Q: The target is guanyl-specific ribonuclease Sa3: MFWTGLVPSGSELRRALFKLGLATALASGLATVPALAKPPAAVEQAVALARLPAEAQTMHQLILGGGPFPYAKDGSVFGNFERRLPPRPRGQYREYTVTTPGARNRGARRIVCGGLPPTRPETCFYTDDHYASFRRIEP

The starting binder is an antibody Fv: VH: QVQLVQSGAEVKKPGSSVKVSCKASGGSWKGLVLYVSWVRQAPGQGLEWMGGILPIFDKINYAQKFQGRVTITADESTSTAYMELSSLRSEDTAVYYCARLRVARKPDVWGQGTTVTVSS VL: DIQMTQSPSSVSTSVGDRVTITCRASQDVENLLAWYQQKPGKAPKLLIYDADTLQSGVPSRFSGSGSGTDFTLTISTLQPEDFATYYCQQRKDAVRTFGGGTKVDIK

The two are predicted to dock like this:
Amino acid sequence: MFWTGLVPSGSELRRALFKLGLATALASGLATVPALAKPPAAVEQAVALARLPAEAQTMHQLILGGGPFPYAKDGSVFGNFERRLPPRPRGQYREYTVTTPGARNRGARRIVCGGLPPTRPETCFYTDDHYASFRRIEP
Amino acid sequence: QVQLVQSGAEVKKPGSSVKVSCKASGGSWKGLVLYVSWVRQAPGQGLEWMGGILPIFDKINYAQKFQGRVTITADESTSTAYMELSSLRSEDTAVYYCARLRVARKPDVWGQGTTVTVSS
Amino acid sequence: DIQMTQSPSSVSTSVGDRVTITCRASQDVENLLAWYQQKPGKAPKLLIYDADTLQSGVPSRFSGSGSGTDFTLTISTLQPEDFATYYCQQRKDAVRTFGGGTKVDIK
């Protein structure tokens, strides 16, 4: 027969129980906080602006200047409905086309910027797979 | 330090065309975001935007008033934009400016203006 | 094309006065509104962009305000060098448009 629940004087046992109790208590209460919305799992490693294609660098400059833009949809609201980007109030993400050389359509390359006003975005993200994954742009 | 230098003054007859050039100097416009606009001002009148070009995207916009009479082009190898106005009339007498209006962090840059006089 | 209505068309005023110029767009241009100053024989000079942001080197007596369709340029204390014509320009549409101008003259 053996049980160390008697713990006597062992500070080791009190520390173990404290660690278990703290972990258990935390697990039960904080799951309901909306501010802990799931992290943006689709955002990959950040990428320097200078390492992006020239068309992305050019579009970033146009965004900061408020345009003009090559496509009518540029500057329209991006809904983030699949929640691939950090949450923001409705209307605070805007999308822009990064022109693909030789393409006859808008292609799959985009910049999406969040924050207001749109000419001073707080953060921008690059996708080359039509919003399936993003990298945060480091200016 | 980029400057826009325009071609010299012209005197034209009604019904003819004029082509004004606008050359960037002190820097290349390749690899830069540059919306080159053409703005005119008739004597005693306000500023009138005619059209503009994004050379990197080869995207051209014209004011409705000039659609069909104005042609804007750019030559990337010489960093020069052109504006051609056809079927000239006396009311086309004006100073014609090219400008790189502020885009992103680039300062506003205006050419010196080109006086075009249309007279019989 | 977006129409820009600027008023007044002219104002006679004195050094030291406060001058207010308004500009109305025919549709929402957000904050994409610029103000220009032009003196006779010169190309226009940018004063304010994005409705309220002073261009580098522009004196702080100039200020801009507004968003959407209604915009204001204010010169808080007019100086002798401020007698000029002022234009608004919307930059929302790639087809830019200017207001009709406001001539600020000495009284």

Where do they meet?

A: The site is a helix bearing Thr58, Gln61, Leu62 and Leu64, then a glycine-rich turn leading to Pro68 and Pro70, with Arg94, Thr99 and Thr119 nearby. Antibody residues carry H: or L: for the heavy or light chain, numbered sequentially along each, and target residues have no prefix. All structures and binding effects here are computed, not measured.

Q: L:Glu30, in CDR-L1, forms a salt bridge with Arg94. What does L:Glu30Arg do?

A: Predicted affinity is about the same, so the parent sequence stays. The arginine finds no steady partner, and L:Asp50 loses its hydrogen bond to Thr119. CDR-H2 gains packing on Ala54, Met59 and Pro70, which may offset those losses.

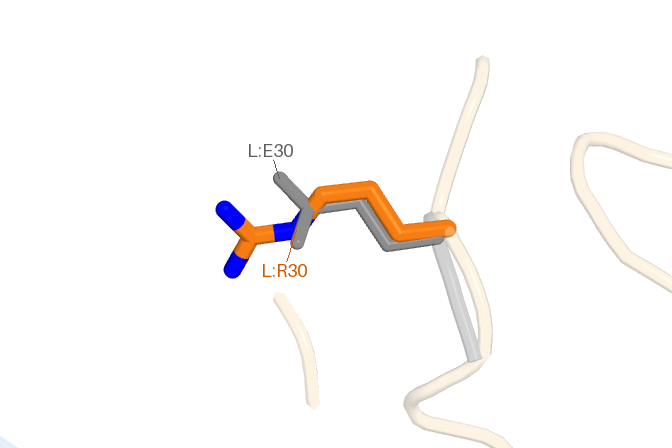
L:Glu30Arg is shown with the old binder laid onto the new pose, old side chain gray and new orange; target residues, blue in close-ups, are too distant to draw. Only one of the repeated predictions is pictured each time, with dashes for its possible hydrogen bonds; the text goes by what most predictions agree on, which may be fewer bonds.

Q: What about H:Ile56Val + H:Arg102Asp? The isoleucine, in CDR-H2, rests on Thr58, while the arginine, in CDR-H3, has no steady target contact.

A: This design is predicted to bind more tightly and becomes the parent sequence. The valine only grazes Thr58 and the aspartate makes no lasting contact, so the contacts explain little, and neither edit can be credited alone.

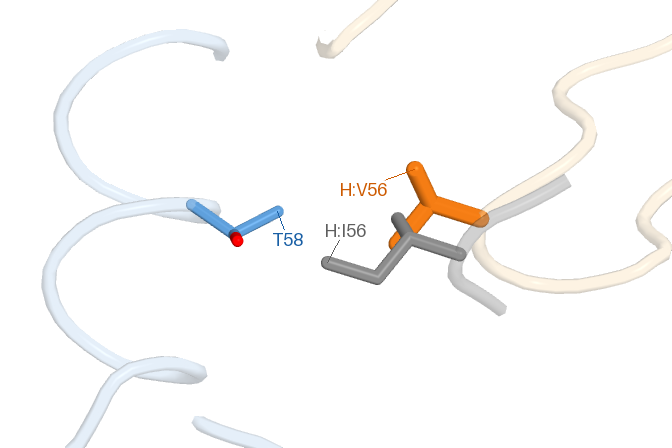
H:Ile56Val is shown beside Thr58.

Q: H:Arg105 hydrogen-bonds to Thr119 and the backbone of Leu64. How does H:Arg105Pro fare?

A: Predicted affinity hardly moves, and the edit is not kept. Proline makes neither bond, which suggests that they contribute little overall.

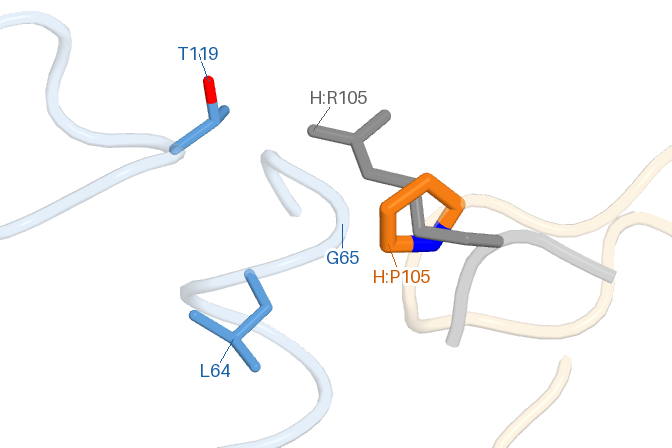
H:Arg105Pro is shown with Leu64, Gly65 and Thr119.

Q: H:Tyr35, in CDR-H1, and H:Leu54 both pack on Pro68, and H:Phe57 covers Thr58, Leu62 and Pro70. What comes of H:Tyr35Phe + H:Leu54Gly + H:Phe57Ile?

A: Predicted affinity is far lower, so the parent sequence stands. No reliable pose emerges from which to read contacts. Removing a leucine side chain and an aromatic ring together plausibly strips too much cover from this nonpolar patch.

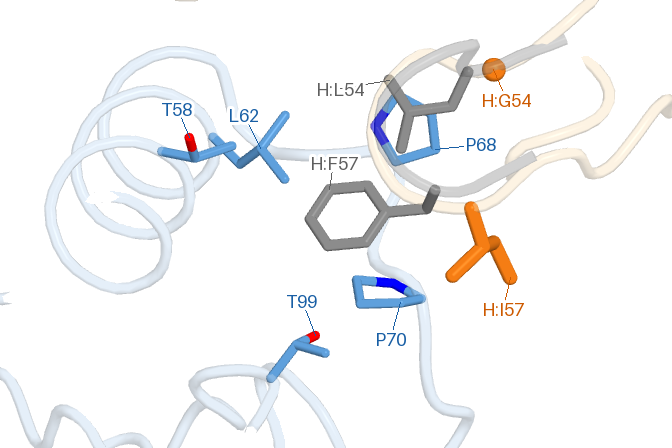
H:Phe57Ile and H:Leu54Gly are shown with Thr58, Leu62, Pro68, Pro70 and Thr99.

Q: And H:Tyr35Trp + H:Arg105Thr + L:Arg96Trp? The tyrosine lies on Pro68, H:Arg105 bonds to Leu64 and Thr119, and L:Arg96, in CDR-L3, brushes Gly67 and Pro68.

A: The design is predicted to bind more weakly and is dropped. Both tryptophans pack on Pro68, L:Ala94 loses its contact there, and the threonine has no steady partner. Proline already showed that the H:Arg105 bonds can be spared, so crowding around Pro68 is a possible cause.

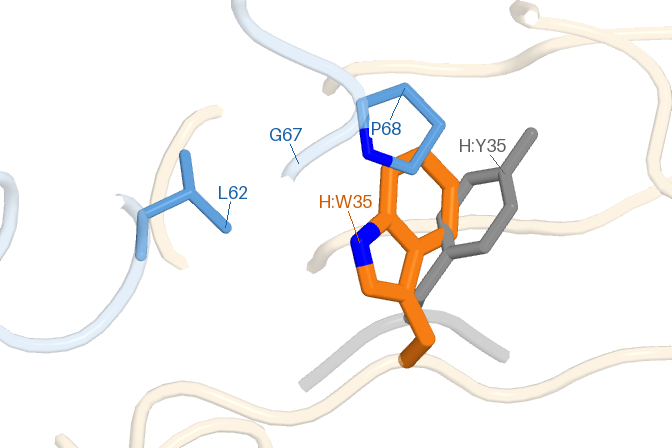
H:Tyr35Trp is shown with Leu62, Gly67 and Pro68.

Q: H:Val33 sits against Thr58, Gln61 and Leu62 on the helix. What happens with H:Val33His?

A: Predicted affinity is lower, and the valine stays. Histidine only skims Thr58, although neighbouring H:Leu34 picks up Leu62. A larger, more polar ring probably fits this face of the helix less well than a compact branched side chain.

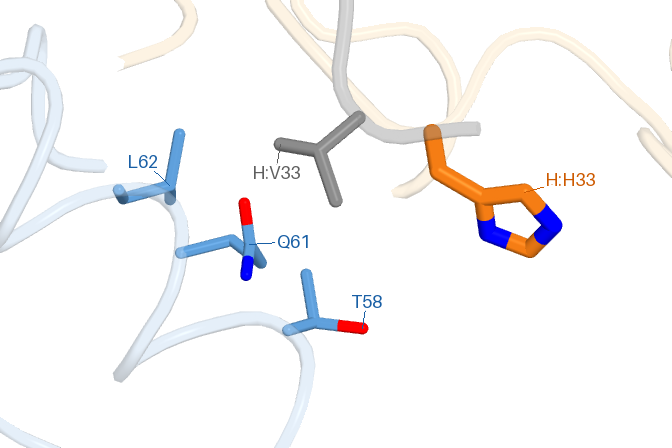
H:Val33His is shown with Thr58, Gln61 and Leu62.

Q: How about H:Leu32Ser + H:Tyr35Leu + H:Phe57Tyr? H:Leu32 has no steady contact, H:Tyr35 meets Pro68, and H:Phe57 spans Thr58, Leu62 and Pro70.

A: Predicted affinity is higher, and all three edits enter the parent sequence. The pose shifts: H:Ser32 lightly touches Gln61, H:Leu35 still packs on Pro68, and H:Tyr57 keeps the ring's contacts while reaching Thr99. The backbones of H:Gly31 and H:Val33 now hydrogen-bond to Gln61, and H:Val56 settles on Thr58. Closer seating on the helix may explain the gain, though no single edit is isolated.

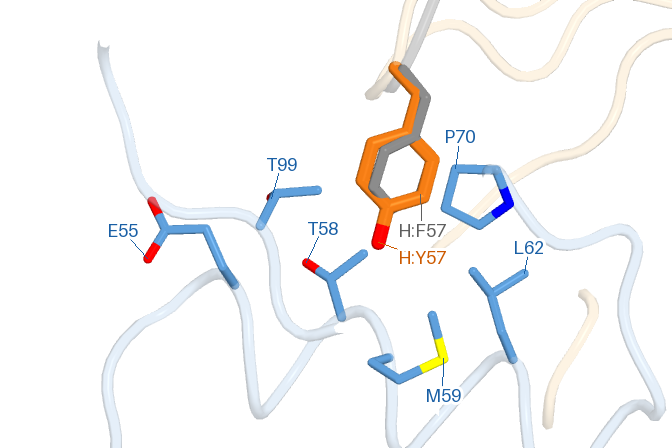
H:Phe57Tyr is shown with Glu55, Thr58, Met59, Leu62, Pro70 and Thr99.

Q: L:Thr53 just reaches Arg120, and L:Ala94 now only grazes Pro68. What does L:Thr53Ser + L:Ala94Ser change?

A: Predicted binding is essentially level, so neither edit is kept. The serines make the same glancing contacts, as might be expected of small changes at the rim.

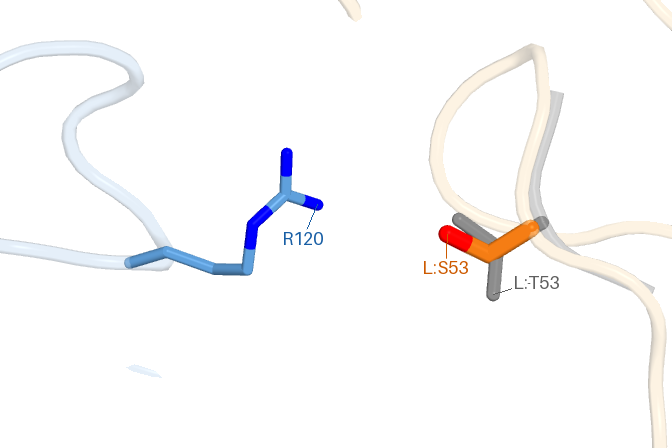
L:Thr53Ser is shown beside Arg120.

Q: H:Val36, at the end of CDR-H1, has no steady contact with the target. What about H:Val36Tyr?

A: It is predicted to bind more tightly, and this becomes the parent sequence. The tyrosine makes no steady target contact either. An effect on how the antibody supports its loops is conceivable, but the contacts do not account for the gain.

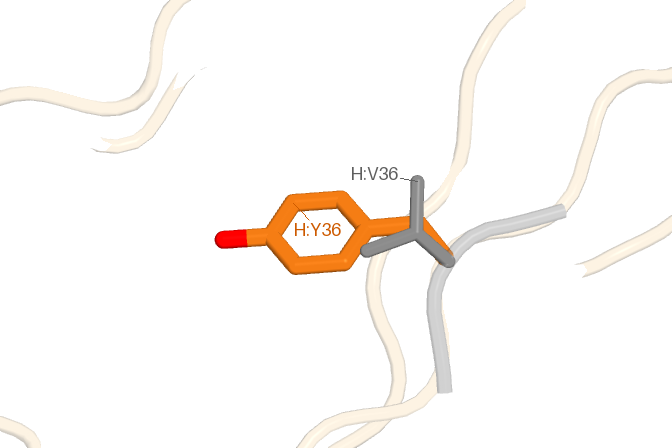
H:Val36Tyr is shown, with no target residue close enough to draw.

Q: H:Ala104 packs against Gln61 and Leu64. How does H:Ala104Arg do?

A: Predicted affinity is lower, so the alanine remains. Arginine touches the same residues and gains no salt bridge. The contacts give no clear cause, though a long, charged side chain may be costly to hold against this uncharged spot.

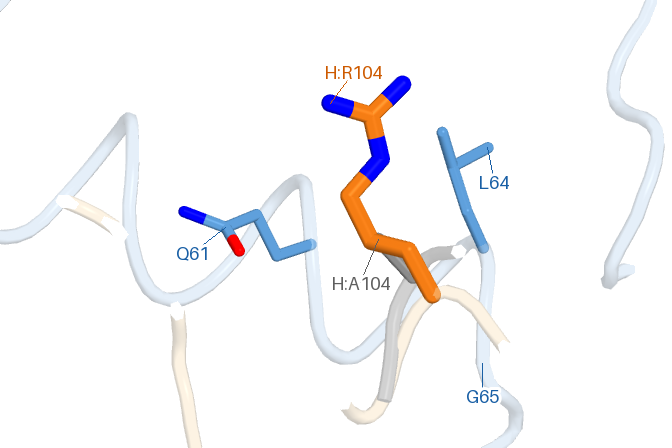
H:Ala104Arg is shown with Gln61, Leu64 and Gly65.

Q: L:Arg91 makes a faint contact with Gly66. What is the effect of L:Arg91Lys?

A: Predicted affinity is much the same, and the parent sequence is unchanged. Lysine keeps both the positive charge and the faint contact, so the target probably sees little difference.

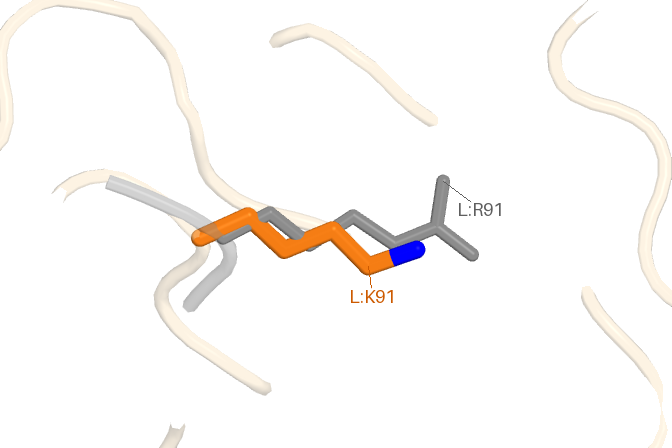
L:Arg91Lys is shown, with no target residue near enough to draw.

Q: What about H:Val33Tyr + H:Val103Leu + H:Ala104Leu? H:Val33 packs on Thr58, Gln61 and Leu62 and bonds to Gln61 through its backbone. H:Val103 meets Leu62, and H:Ala104 meets Gln61 and Leu64.

A: This design is predicted to bind far more weakly and is set aside. H:Tyr33 retains only packing on Gln61, H:Leu103 moves to Gly67 and Pro68, and H:Leu104 keeps only Leu64. H:Gly31 loses its bond to Gln61, and H:Lys106 shifts its bond from the backbone of Leu64 to that of Gly65. The added bulk probably pushes the loops off the helix, consistent with the single edits at H:33 and H:104.

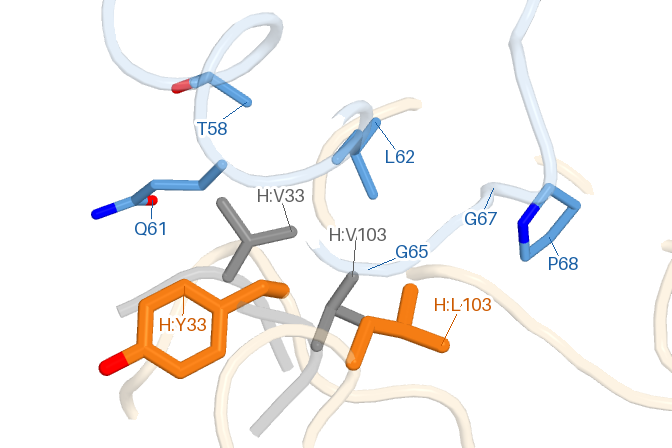
H:Val103Leu and H:Val33Tyr are shown with Thr58, Gln61, Leu62, Gly65, Gly67 and Pro68.

Q: H:Leu54 now lies against Leu62. What does H:Leu54Asn do?

A: Predicted affinity is much lower, and the leucine stays. Asparagine barely reaches Leu62 and Pro68. Both CDR-H1 backbone bonds to Gln61 disappear, as does the packing of H:Val33 on Thr58, while L:Asp50 gains a bond to Thr119. Asparagine is close to leucine in size but polar, so hydrophobic packing here probably helps seat the neighbouring loop too.

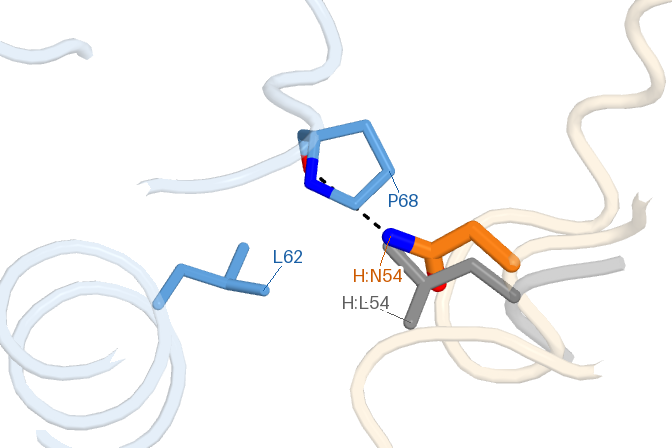
H:Leu54Asn is shown with Leu62 and Pro68.

Q: And H:Gly31Val + H:Tyr57Val + L:Arg91His? The glycine's backbone bonds to Gln61, the tyrosine covers Thr58, Leu62, Pro70 and Thr99, and the arginine brushes Gly66.

A: The design is predicted to bind far more weakly and is not kept. H:Val31 preserves the backbone bond and L:His91 skims Gly65 and Gly66, but H:Val57 holds only Pro70. H:Lys106 also loses Leu64 and Gly65. Losing the broad ring is a likely cause, though the other edits may contribute.

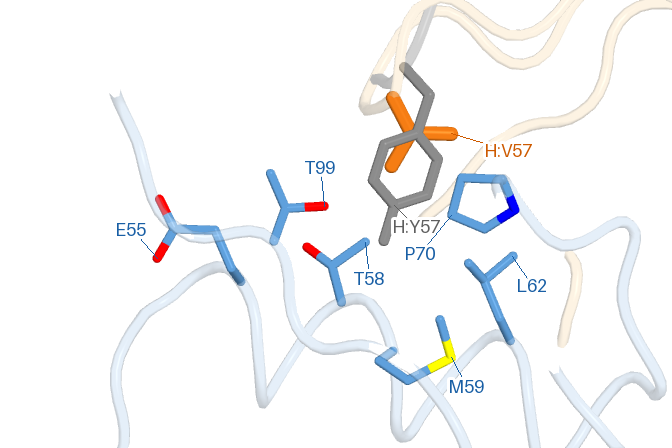
H:Tyr57Val is shown with Glu55, Thr58, Met59, Leu62, Pro70 and Thr99.

Q: Which design comes out best overall?

A: The one carrying H:Leu32Ser + H:Tyr35Leu + H:Val36Tyr + H:Ile56Val + H:Phe57Tyr + H:Arg102Asp, with the light chain unchanged. Its predicted affinity is far higher than at the start, and its interface is modelled with confidence.

Its sequence is: VH: QVQLVQSGAEVKKPGSSVKVSCKASGGSWKGSVLLYSWVRQAPGQGLEWMGGILPVYDKINYAQKFQGRVTITADESTSTAYMELSSLRSEDTAVYYCARLDVARKPDVWGQGTTVTVSS VL: DIQMTQSPSSVSTSVGDRVTITCRASQDVENLLAWYQQKPGKAPKLLIYDADTLQSGVPSRFSGSGSGTDFTLTISTLQPEDFATYYCQQRKDAVRTFGGGTKVDIK

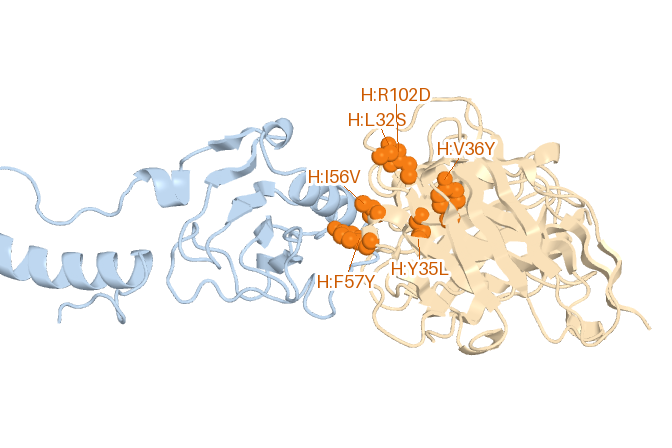
The final complex is shown with the target pale blue, the binder pale orange and side chains that differ from the start as orange spheres.

Q: What does this target want from a binder?

A: The predictions favor close, mostly nonpolar heavy-chain packing around Thr58, Gln61 and Leu62. That means compact valine at H:33, hydrophobic leucine at H:54 and small alanine at H:104, with CDR-H1 backbone bonds to Gln61. An aromatic ring at H:57 reaching Pro70, valine at H:103 and leucine at H:35 on Pro68 also appear to suit, though these were only varied in combination. Tyrosine at H:36 is favored without a steady target contact.

The H:Arg105 bonds and the salt bridge to Arg94 look dispensable, and conservative light-chain edits at the rim matter little. The predictions argue against bulk at H:33 or H:104, a polar residue at H:54 and, less certainly, losing the ring at H:57 or crowding Pro68.